# A helical minibinder against S-adenosylmethionine decarboxylase

The target was the S-adenosylmethionine decarboxylase proenzyme from Rhodobacterales, the precursor of an enzyme of polyamine synthesis. The site lay mostly on beta strands, where aliphatic and aromatic side chains were interspersed with histidines and acidic residues.

Target sequence: MSAVLPSLGVHLLADFFDSTALYDPDPAEEALTRAAIAANAHVLDVETHDFGQRAGFTGVALLAESHISIHTWPEHGYAAIDIFMCGDAEPQRSLEVLKSYFRPQRLEVQSIKRGLIRQNVPRLAVAGF

The binder was a 63-residue miniprotein that laid two helices against this surface.

Starting sequence: HRKKLTPEQRKAAQNMLAHDQEGLRLVEKPLREHPDDDNSRQEAYRANLIVIIEVVKEMLKRN

Computed backbone of the complex, before any changes:
Amino acid sequence: MSAVLPSLGVHLLADFFDSTALYDPDPAEEALTRAAIAANAHVLDVETHDFGQRAGFTGVALLAESHISIHTWPEHGYAAIDIFMCGDAEPQRSLEVLKSYFRPQRLEVQSIKRGLIRQNVPRLAVAGF
Amino acid sequence: HRKKLTPEQRKAAQNMLAHDQEGLRLVEKPLREHPDDDNSRQEAYRANLIVIIEVVKEMLKRN
Repeated sequence: MSAVLPSLGVHLLADFFDSTALYDPDPAEEALTRAAIAANAHVLDVETHDFGQRAGFTGVALLAESHISIHTWPEHGYAAIDIFMCGDAEPQRSLEVLKSYFRPQRLEVQSIKRGLIRQNVPRLAVAGF
Repeated sequence: HRKKLTPEQRKAAQNMLAHDQEGLRLVEKPLREHPDDDNSRQEAYRANLIVIIEVVKEMLKRN
């Protein structure tokens, strides 16, 4: 029985299109914190890096055995969201918090189980992501 | 303004770096092997990973 999947976590990759809140990293730090807490994850640190001149920012939440990252490109109305979580965490709850924060008009989400021998990374690379 | 990482924070950042570096290797392989394909989304994902990896590396430079 291989009921124990080799998966060590779940990876949600989300593309947020025509979004708001793409310029200021400071409130995004609070949103990242709320997103992690909503997923029942323990926040160890949140860091942002502002590219300056309203060029967007990155944000990283370090969690115990997990992480969340965001990257915004305001010139495209776009945010890239990466949520990786292990154990009992609920990454979909983080996604909902970030949807409420960025308010995209359209989004695309991929869910990938991490740790499988044949992760969807080849499909991700081929699927036009 | 930078602060030192706790041992727990450092371990989490190291795990994230390893995860993202592997993701970068996995996306770069098909880009290299199939340069004639329409790879625009893979290139965007690669660009995101490069930026995130640099952010995490900077966090790890704190003592």

All structures and binding effects described here were computed rather than measured, so however plausible, they remain predictions. Each design was compared with the parent sequence, meaning the best one up to that point, and only swaps that improved on it were carried forward.

## The middle of the two helices

Y to I at position 45 left the binder's predicted hold on the target looser than the parent sequence's. The tyrosine, on helix 2, had rested against the target's L13 and L124, and with isoleucine the binder could not be placed reliably. A shorter, branched side chain probably could not cover the same surface.

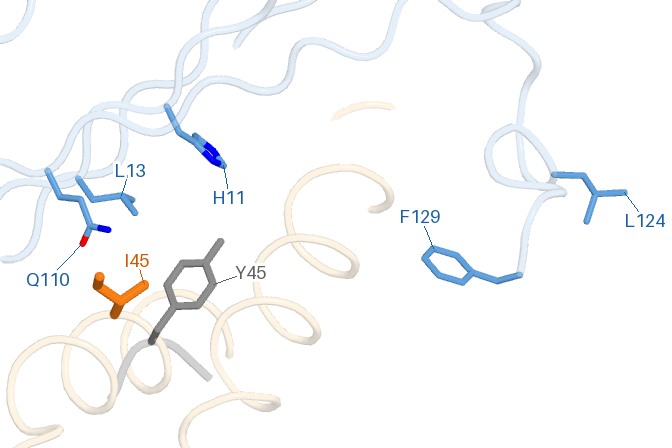
Y to I at binder position 45, with the old side chain in gray, the new one in orange, and target residues including L13 and L124 in blue. These views use one predicted model apiece and draw its polar contacts as dashes; the text follows the consensus of the predictions, so the two can differ.

L to D at position 26: a far better binder, by prediction. The leucine, on helix 1, had touched the target's V121, whereas the aspartate had no lasting partner. The contacts did not explain the gain, although they suggested that this hydrophobic touch was dispensable. D26 entered the parent sequence.

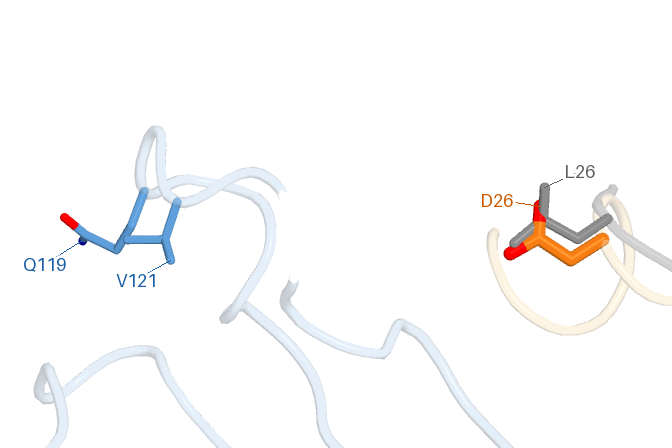
L to D at position 26, near the target's Q119 and V121.

## The binder's ends and the strand carrying target L44

E to I at position 8 was expected to weaken the complex greatly. The glutamate, early in helix 1, had lain against the target's L44, and the variant gave no trustworthy pose. Isoleucine might seem a natural partner for leucine, but it is a poorer helix former and would have removed a charge that may have faced solvent.

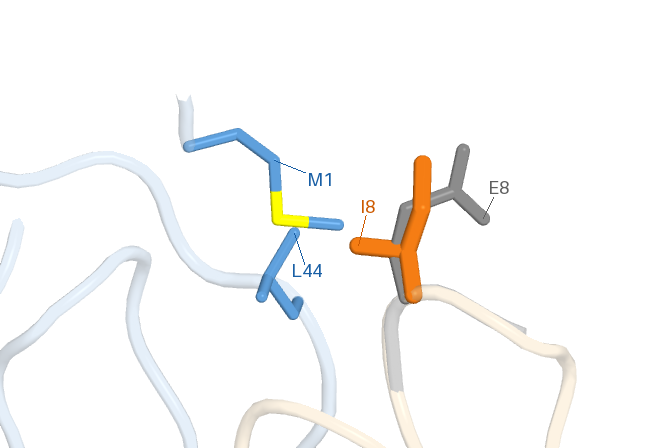
E to I at position 8, with the target's M1 and L44.

With R to K at position 2, predicted binding held about level. Neither side chain made a persistent target contact from the binder's N-terminal loop, and the swap conserved the positive charge, so there was presumably little to disturb. R2 stayed.

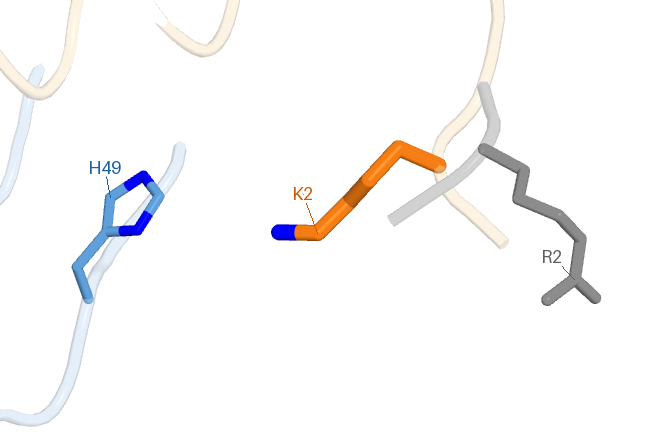
R to K at position 2, with the target's H49.

The variant with R to Y at position 62 was predicted to lose a great deal of affinity. From the binder's C-terminal loop, the arginine had formed a salt bridge with the target's E47. The neutral tyrosine found no regular contact, which suggested that the charge pair anchored this end.

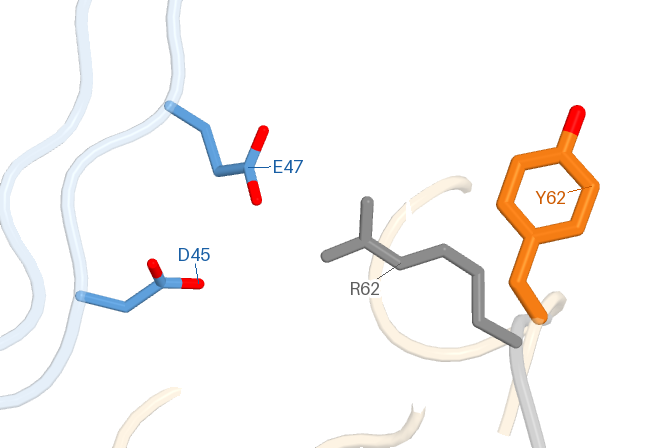
R to Y at position 62, beside the target's D45 and E47.

Q to K at position 9 left the modelled grip much looser. This helix 1 glutamine had hydrogen-bonded to the backbone of the target's L44 while leaning on L44 and D45. With lysine, no dependable arrangement emerged. The amide's hydrogen-bonding geometry apparently mattered more than offering a positive charge to the acidic neighbour.

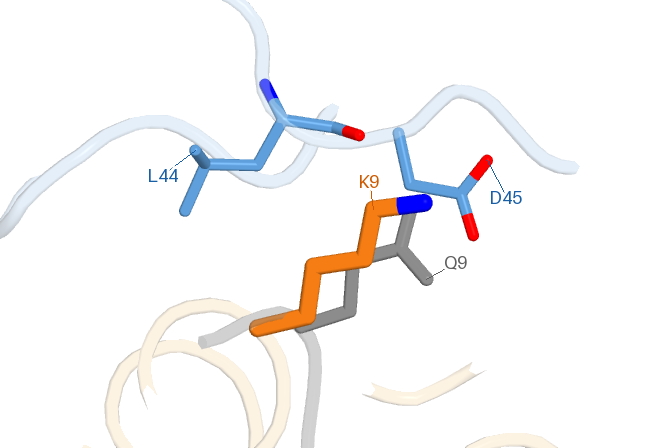
Q to K at position 9, against the target's L44 and D45.

## Along the helices and toward their connecting turn

R to V at position 41: a much worse binder in the calculations. The arginine, early in helix 2, had been paired with the target's D15, and valine made no stable contact. Both length and positive charge were probably needed to reach that acidic patch.

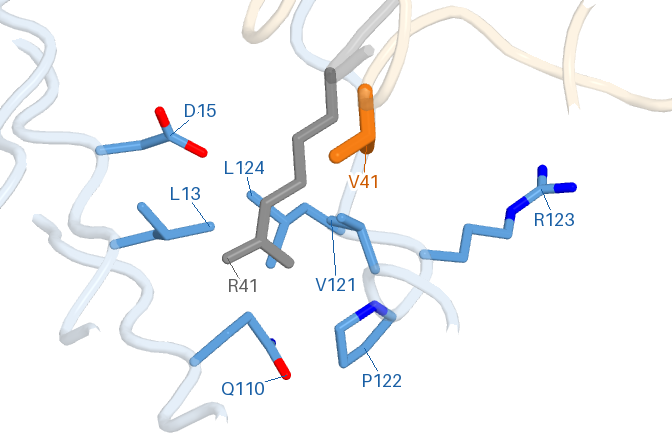
R to V at position 41, with target residues including L13, D15 and Q110.

A to L at position 12, together with L to A at position 49, was expected to weaken the complex severely. The binder's A12 had only grazed the target's L44, L62 and L63, and its L49 had just brushed the target's D82. The variant could not be positioned with confidence. Crowding on helix 1 or a cavity left by helix 2 could have been responsible, but the swaps were not tested separately.

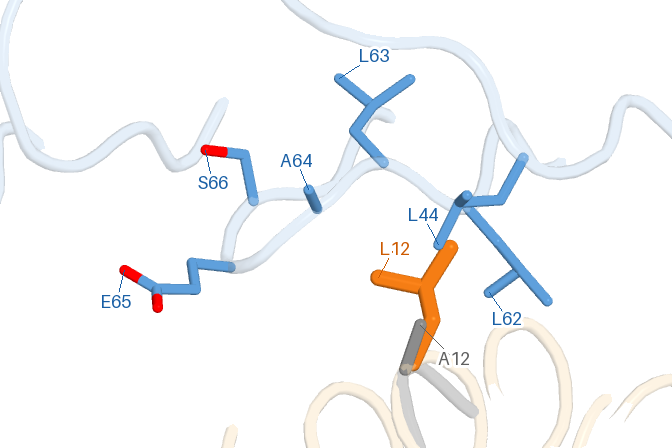
A to L at position 12, laid onto the earlier design's pose, near the target's L44, L62 and L63.

With P to Y at position 30, predicted binding improved. Neither residue engaged the target consistently, so the cause may have lain within the binder. Proline lacks the backbone NH needed for helical hydrogen bonding, and replacing it plausibly steadied the end of helix 1. Y30 joined D26 in the parent sequence.

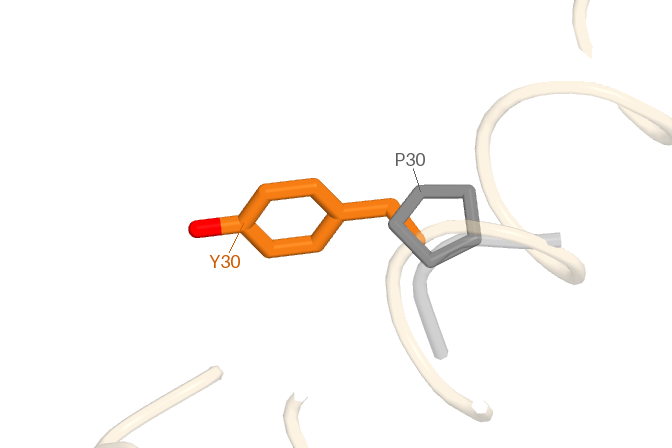
P to Y at position 30, with no target residue close enough to be drawn.

## The patch around target L44 and L62

The variant with E to L at position 8 was computed to lose affinity. Leucine lay against the target's L44 as glutamate had, and the binder's R41 picked up a contact with the target's E108. Since leucine suits helices well, helix propensity alone could not account for both results at this position. The glutamate's charge or polarity was the likelier common factor.

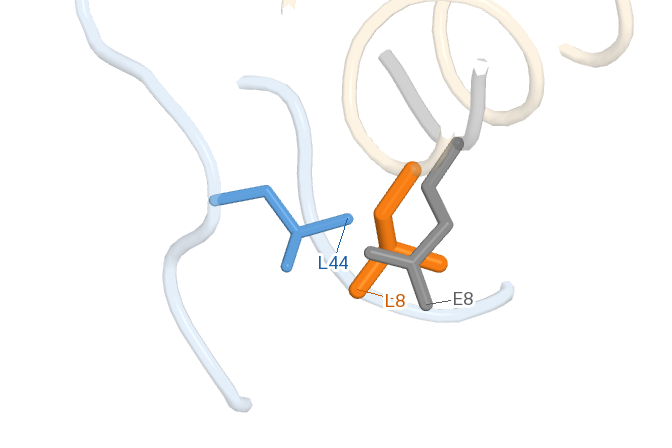
E to L at position 8, next to the target's L44.

A to W at position 13 left the predicted hold far looser. The alanine, on helix 1, had sat against the target's L62. Tryptophan kept that contact, reached the target's E47 and V60 and hydrogen-bonded to its D45, but the binder shifted. Although new contacts formed elsewhere, the binder's Q9 lost its packing against target L44, and its M59 came off target L62. The large ring seemed to have levered the helices out of their seat.

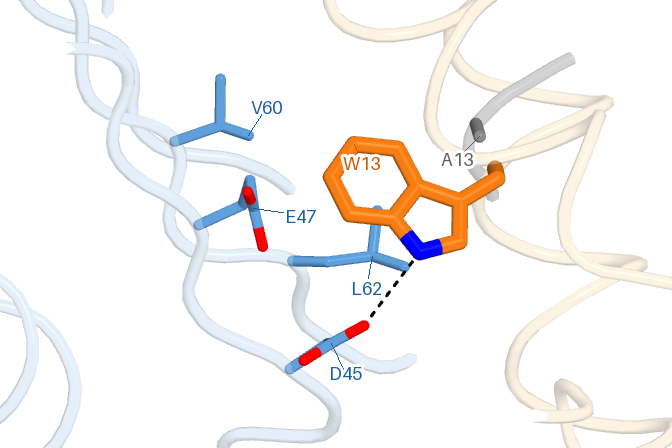
A to W at position 13, among the target's D45, E47, V60 and L62.

L to F at position 5: a worse binder, as modelled. This loop leucine had only skimmed the target's D45, while phenylalanine settled on the target's L62. Other contacts appeared too, including a salt bridge from binder E22 to target R118. None of this accounted for the loss, and added contacts were evidently a poor guide to the outcome.

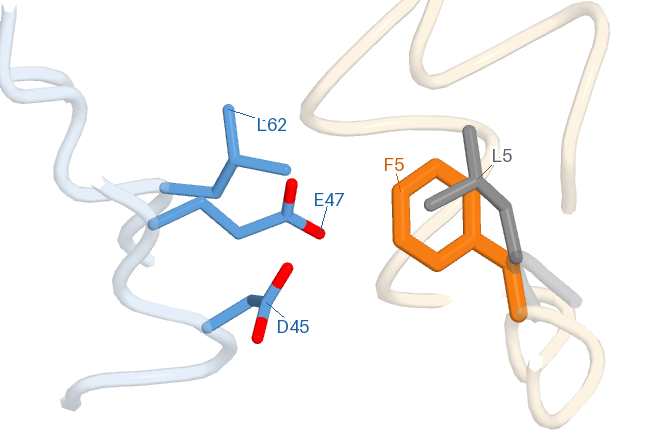
L to F at position 5, with the target's D45, E47 and L62.

## The sheet around target H67 and H71

H to M at position 19, combined with A to R at position 47, was expected to weaken the complex. On helix 1, methionine still met the target's H67 and F84, but gave up the histidine's hydrogen bonds to H67 and R114 and its packing against H11 and R114. On helix 2, arginine lost the alanine's contact with the target's W73, and the binder's neighbouring N48 lost its hydrogen bond to target H71. Either swap could have done the damage.

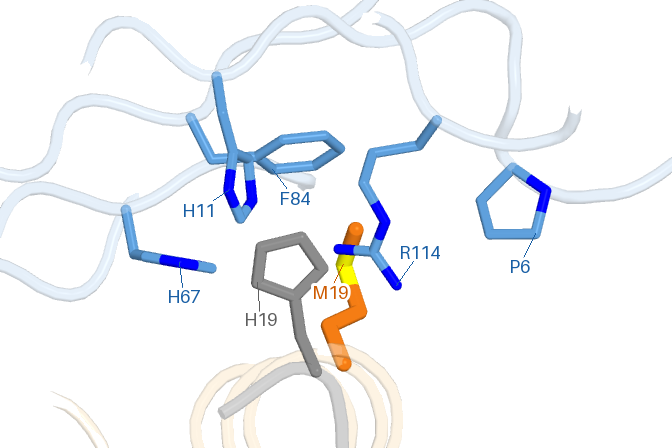
H to M at position 19, with target residues including H11, H67, F84 and R114.

With K to E at position 29 and N to F at position 48, computed binding improved. Position 29 had no settled target contact before or after. On helix 2, the asparagine had hydrogen-bonded to the target's H71 and touched its A80, whereas phenylalanine spread across the target's S69, I70, H71, A80 and D82. The binder's V55 also took over from its I52 against target T58. Broader packing by the ring was an attractive explanation, though neither swap was isolated. Both entered the parent sequence.

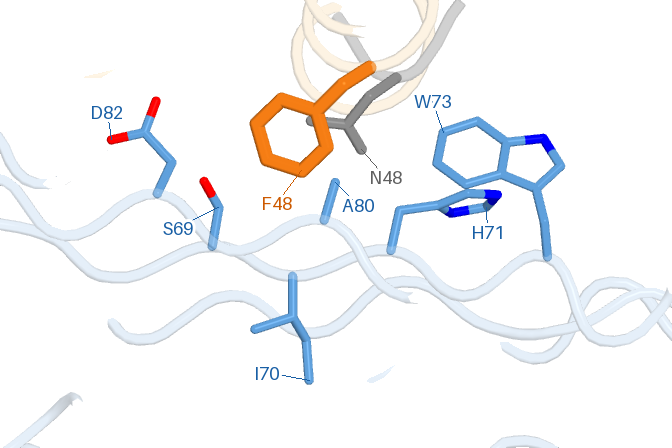
N to F at position 48, over target residues including S69, H71, A80 and D82.

The variant with M to L at position 16 and I to N at position 52 was predicted to lose affinity heavily. Leucine on helix 1 retained the methionine's contact with the target's H67 but no longer reached its V60. On helix 2, isoleucine had rested on the target's S69, and asparagine instead hydrogen-bonded to S69 and H71. Those bonds may not have repaid the cost of burying an amide, but the shorter reach at position 16 could equally have mattered.

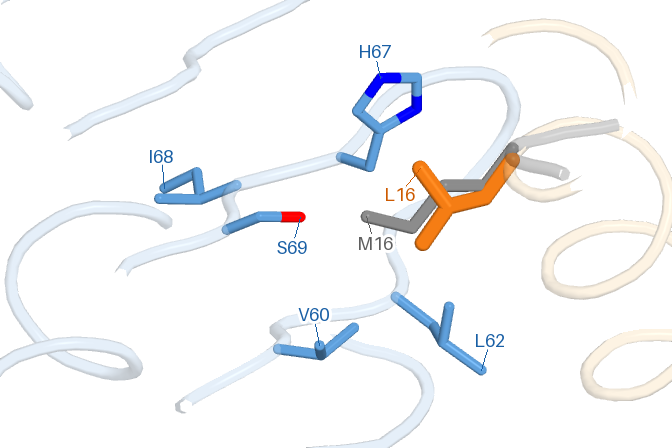
M to L at position 16, with target residues including V60, L62 and H67.

## The periphery and the patch around target R114

Y to I at position 30 left the predicted hold about as it was. Like tyrosine, isoleucine had no regular partner on the target. This fitted the idea that the earlier gain came from removing proline and did not require a ring. Y30 was retained.

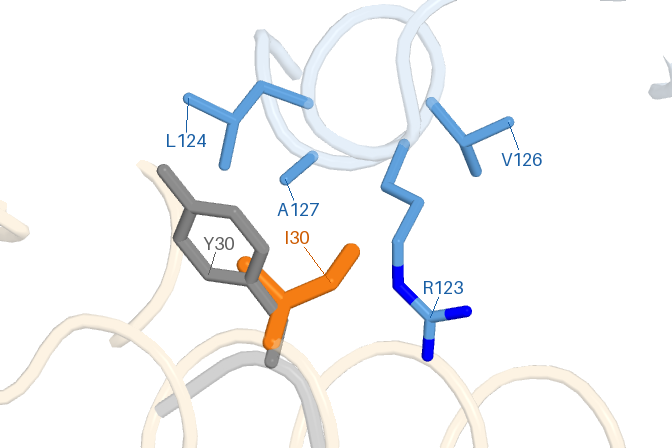
Y to I at position 30, with the target's R123, L124, V126 and A127.

K to N at position 3: no real change in predicted binding. This loop lysine had formed a salt bridge with the target's D45 in the starting design, but had no enduring contact in the parent sequence, and neither did asparagine. A new salt bridge from the binder's R2 to the target's E29 brought no evident benefit, and K3 stayed.

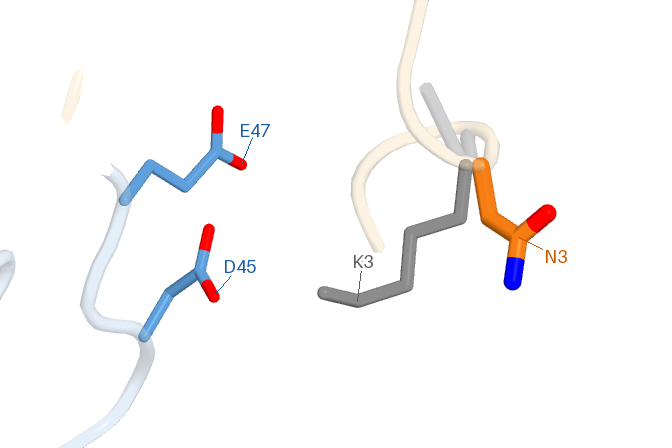
K to N at position 3, near the target's D45 and E47.

H to E at position 19 was expected to leave the complex about as strong as before. Glutamate preserved the histidine's packing against the target's H67, F84 and R114, and added a hydrogen bond to its H11 and a salt bridge with R114. The cost of stripping water from a carboxylate may have cancelled those gains. H19 was kept.

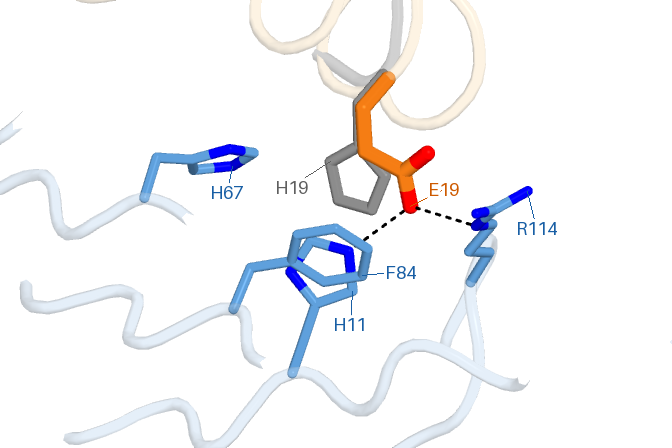
E in place of H at position 19, among the target's H11, H67, F84 and R114.

With Y to W at position 30, modelled binding held. The larger ring also made no sustained contact with the target, and Y30 remained. Three different side chains had performed alike here, again pointing to the backbone as what mattered.

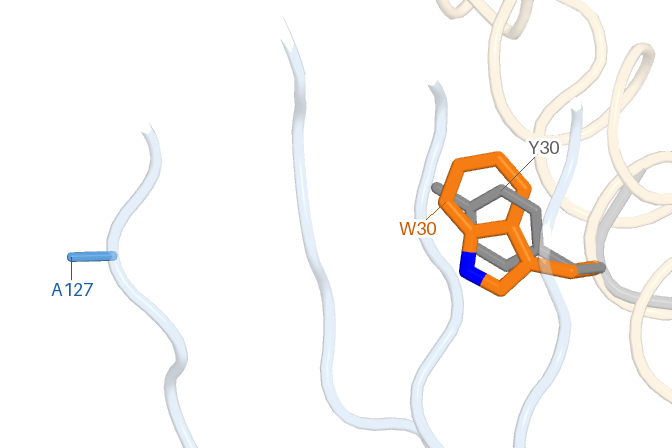
Y to W at position 30, with the target's A127.

## The interface as a whole

The best design carried L to D at position 26, K to E at position 29, P to Y at position 30 and N to F at position 48. It was predicted to bind far better than the starting design, and its interface was modelled with confidence.

Final sequence: HRKKLTPEQRKAAQNMLAHDQEGLRDVEEYLREHPDDDNSRQEAYRAFLIVIIEVVKEMLKRN

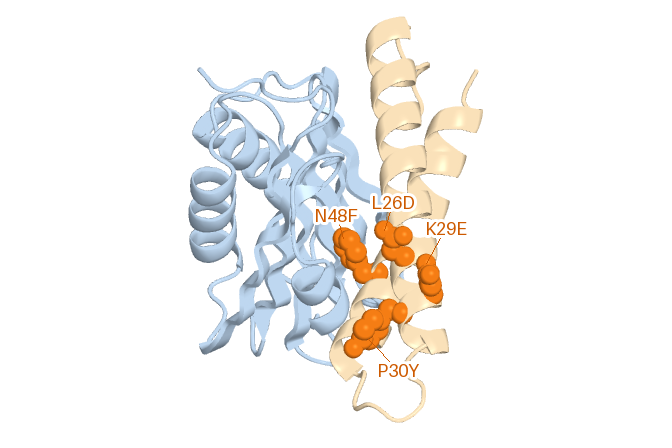
The whole final complex, with the target in pale blue, the binder in pale orange and the side chains that differ from the start as orange spheres.

On helix 1, the predictions favored glutamate at position 8 and glutamine at 9 against the target's L44, and a small residue at 13 against its L62. Position 19 accepted histidine or glutamate. Away from the steady contacts, aspartate was preferred to leucine at 26, and tyrosine to proline at 30, where isoleucine and tryptophan served about as well.

On helix 2 and its tail, they favored arginines at 41 and 62 facing target carboxylates, and tyrosine at 45 over the target's L13. Phenylalanine at 48, isoleucine at 52 and helix 1's methionine at 16 covered the middle of the site, although the evidence for each came from paired swaps. The binder's V51, V55 and M59 added packing that was never varied. The changes to avoid, by these predictions, were removing either arginine's salt bridge, making position 8 hydrophobic, replacing the amide at 9 with lysine, and pushing bulky rings toward the target's L62 from positions 5 or 13.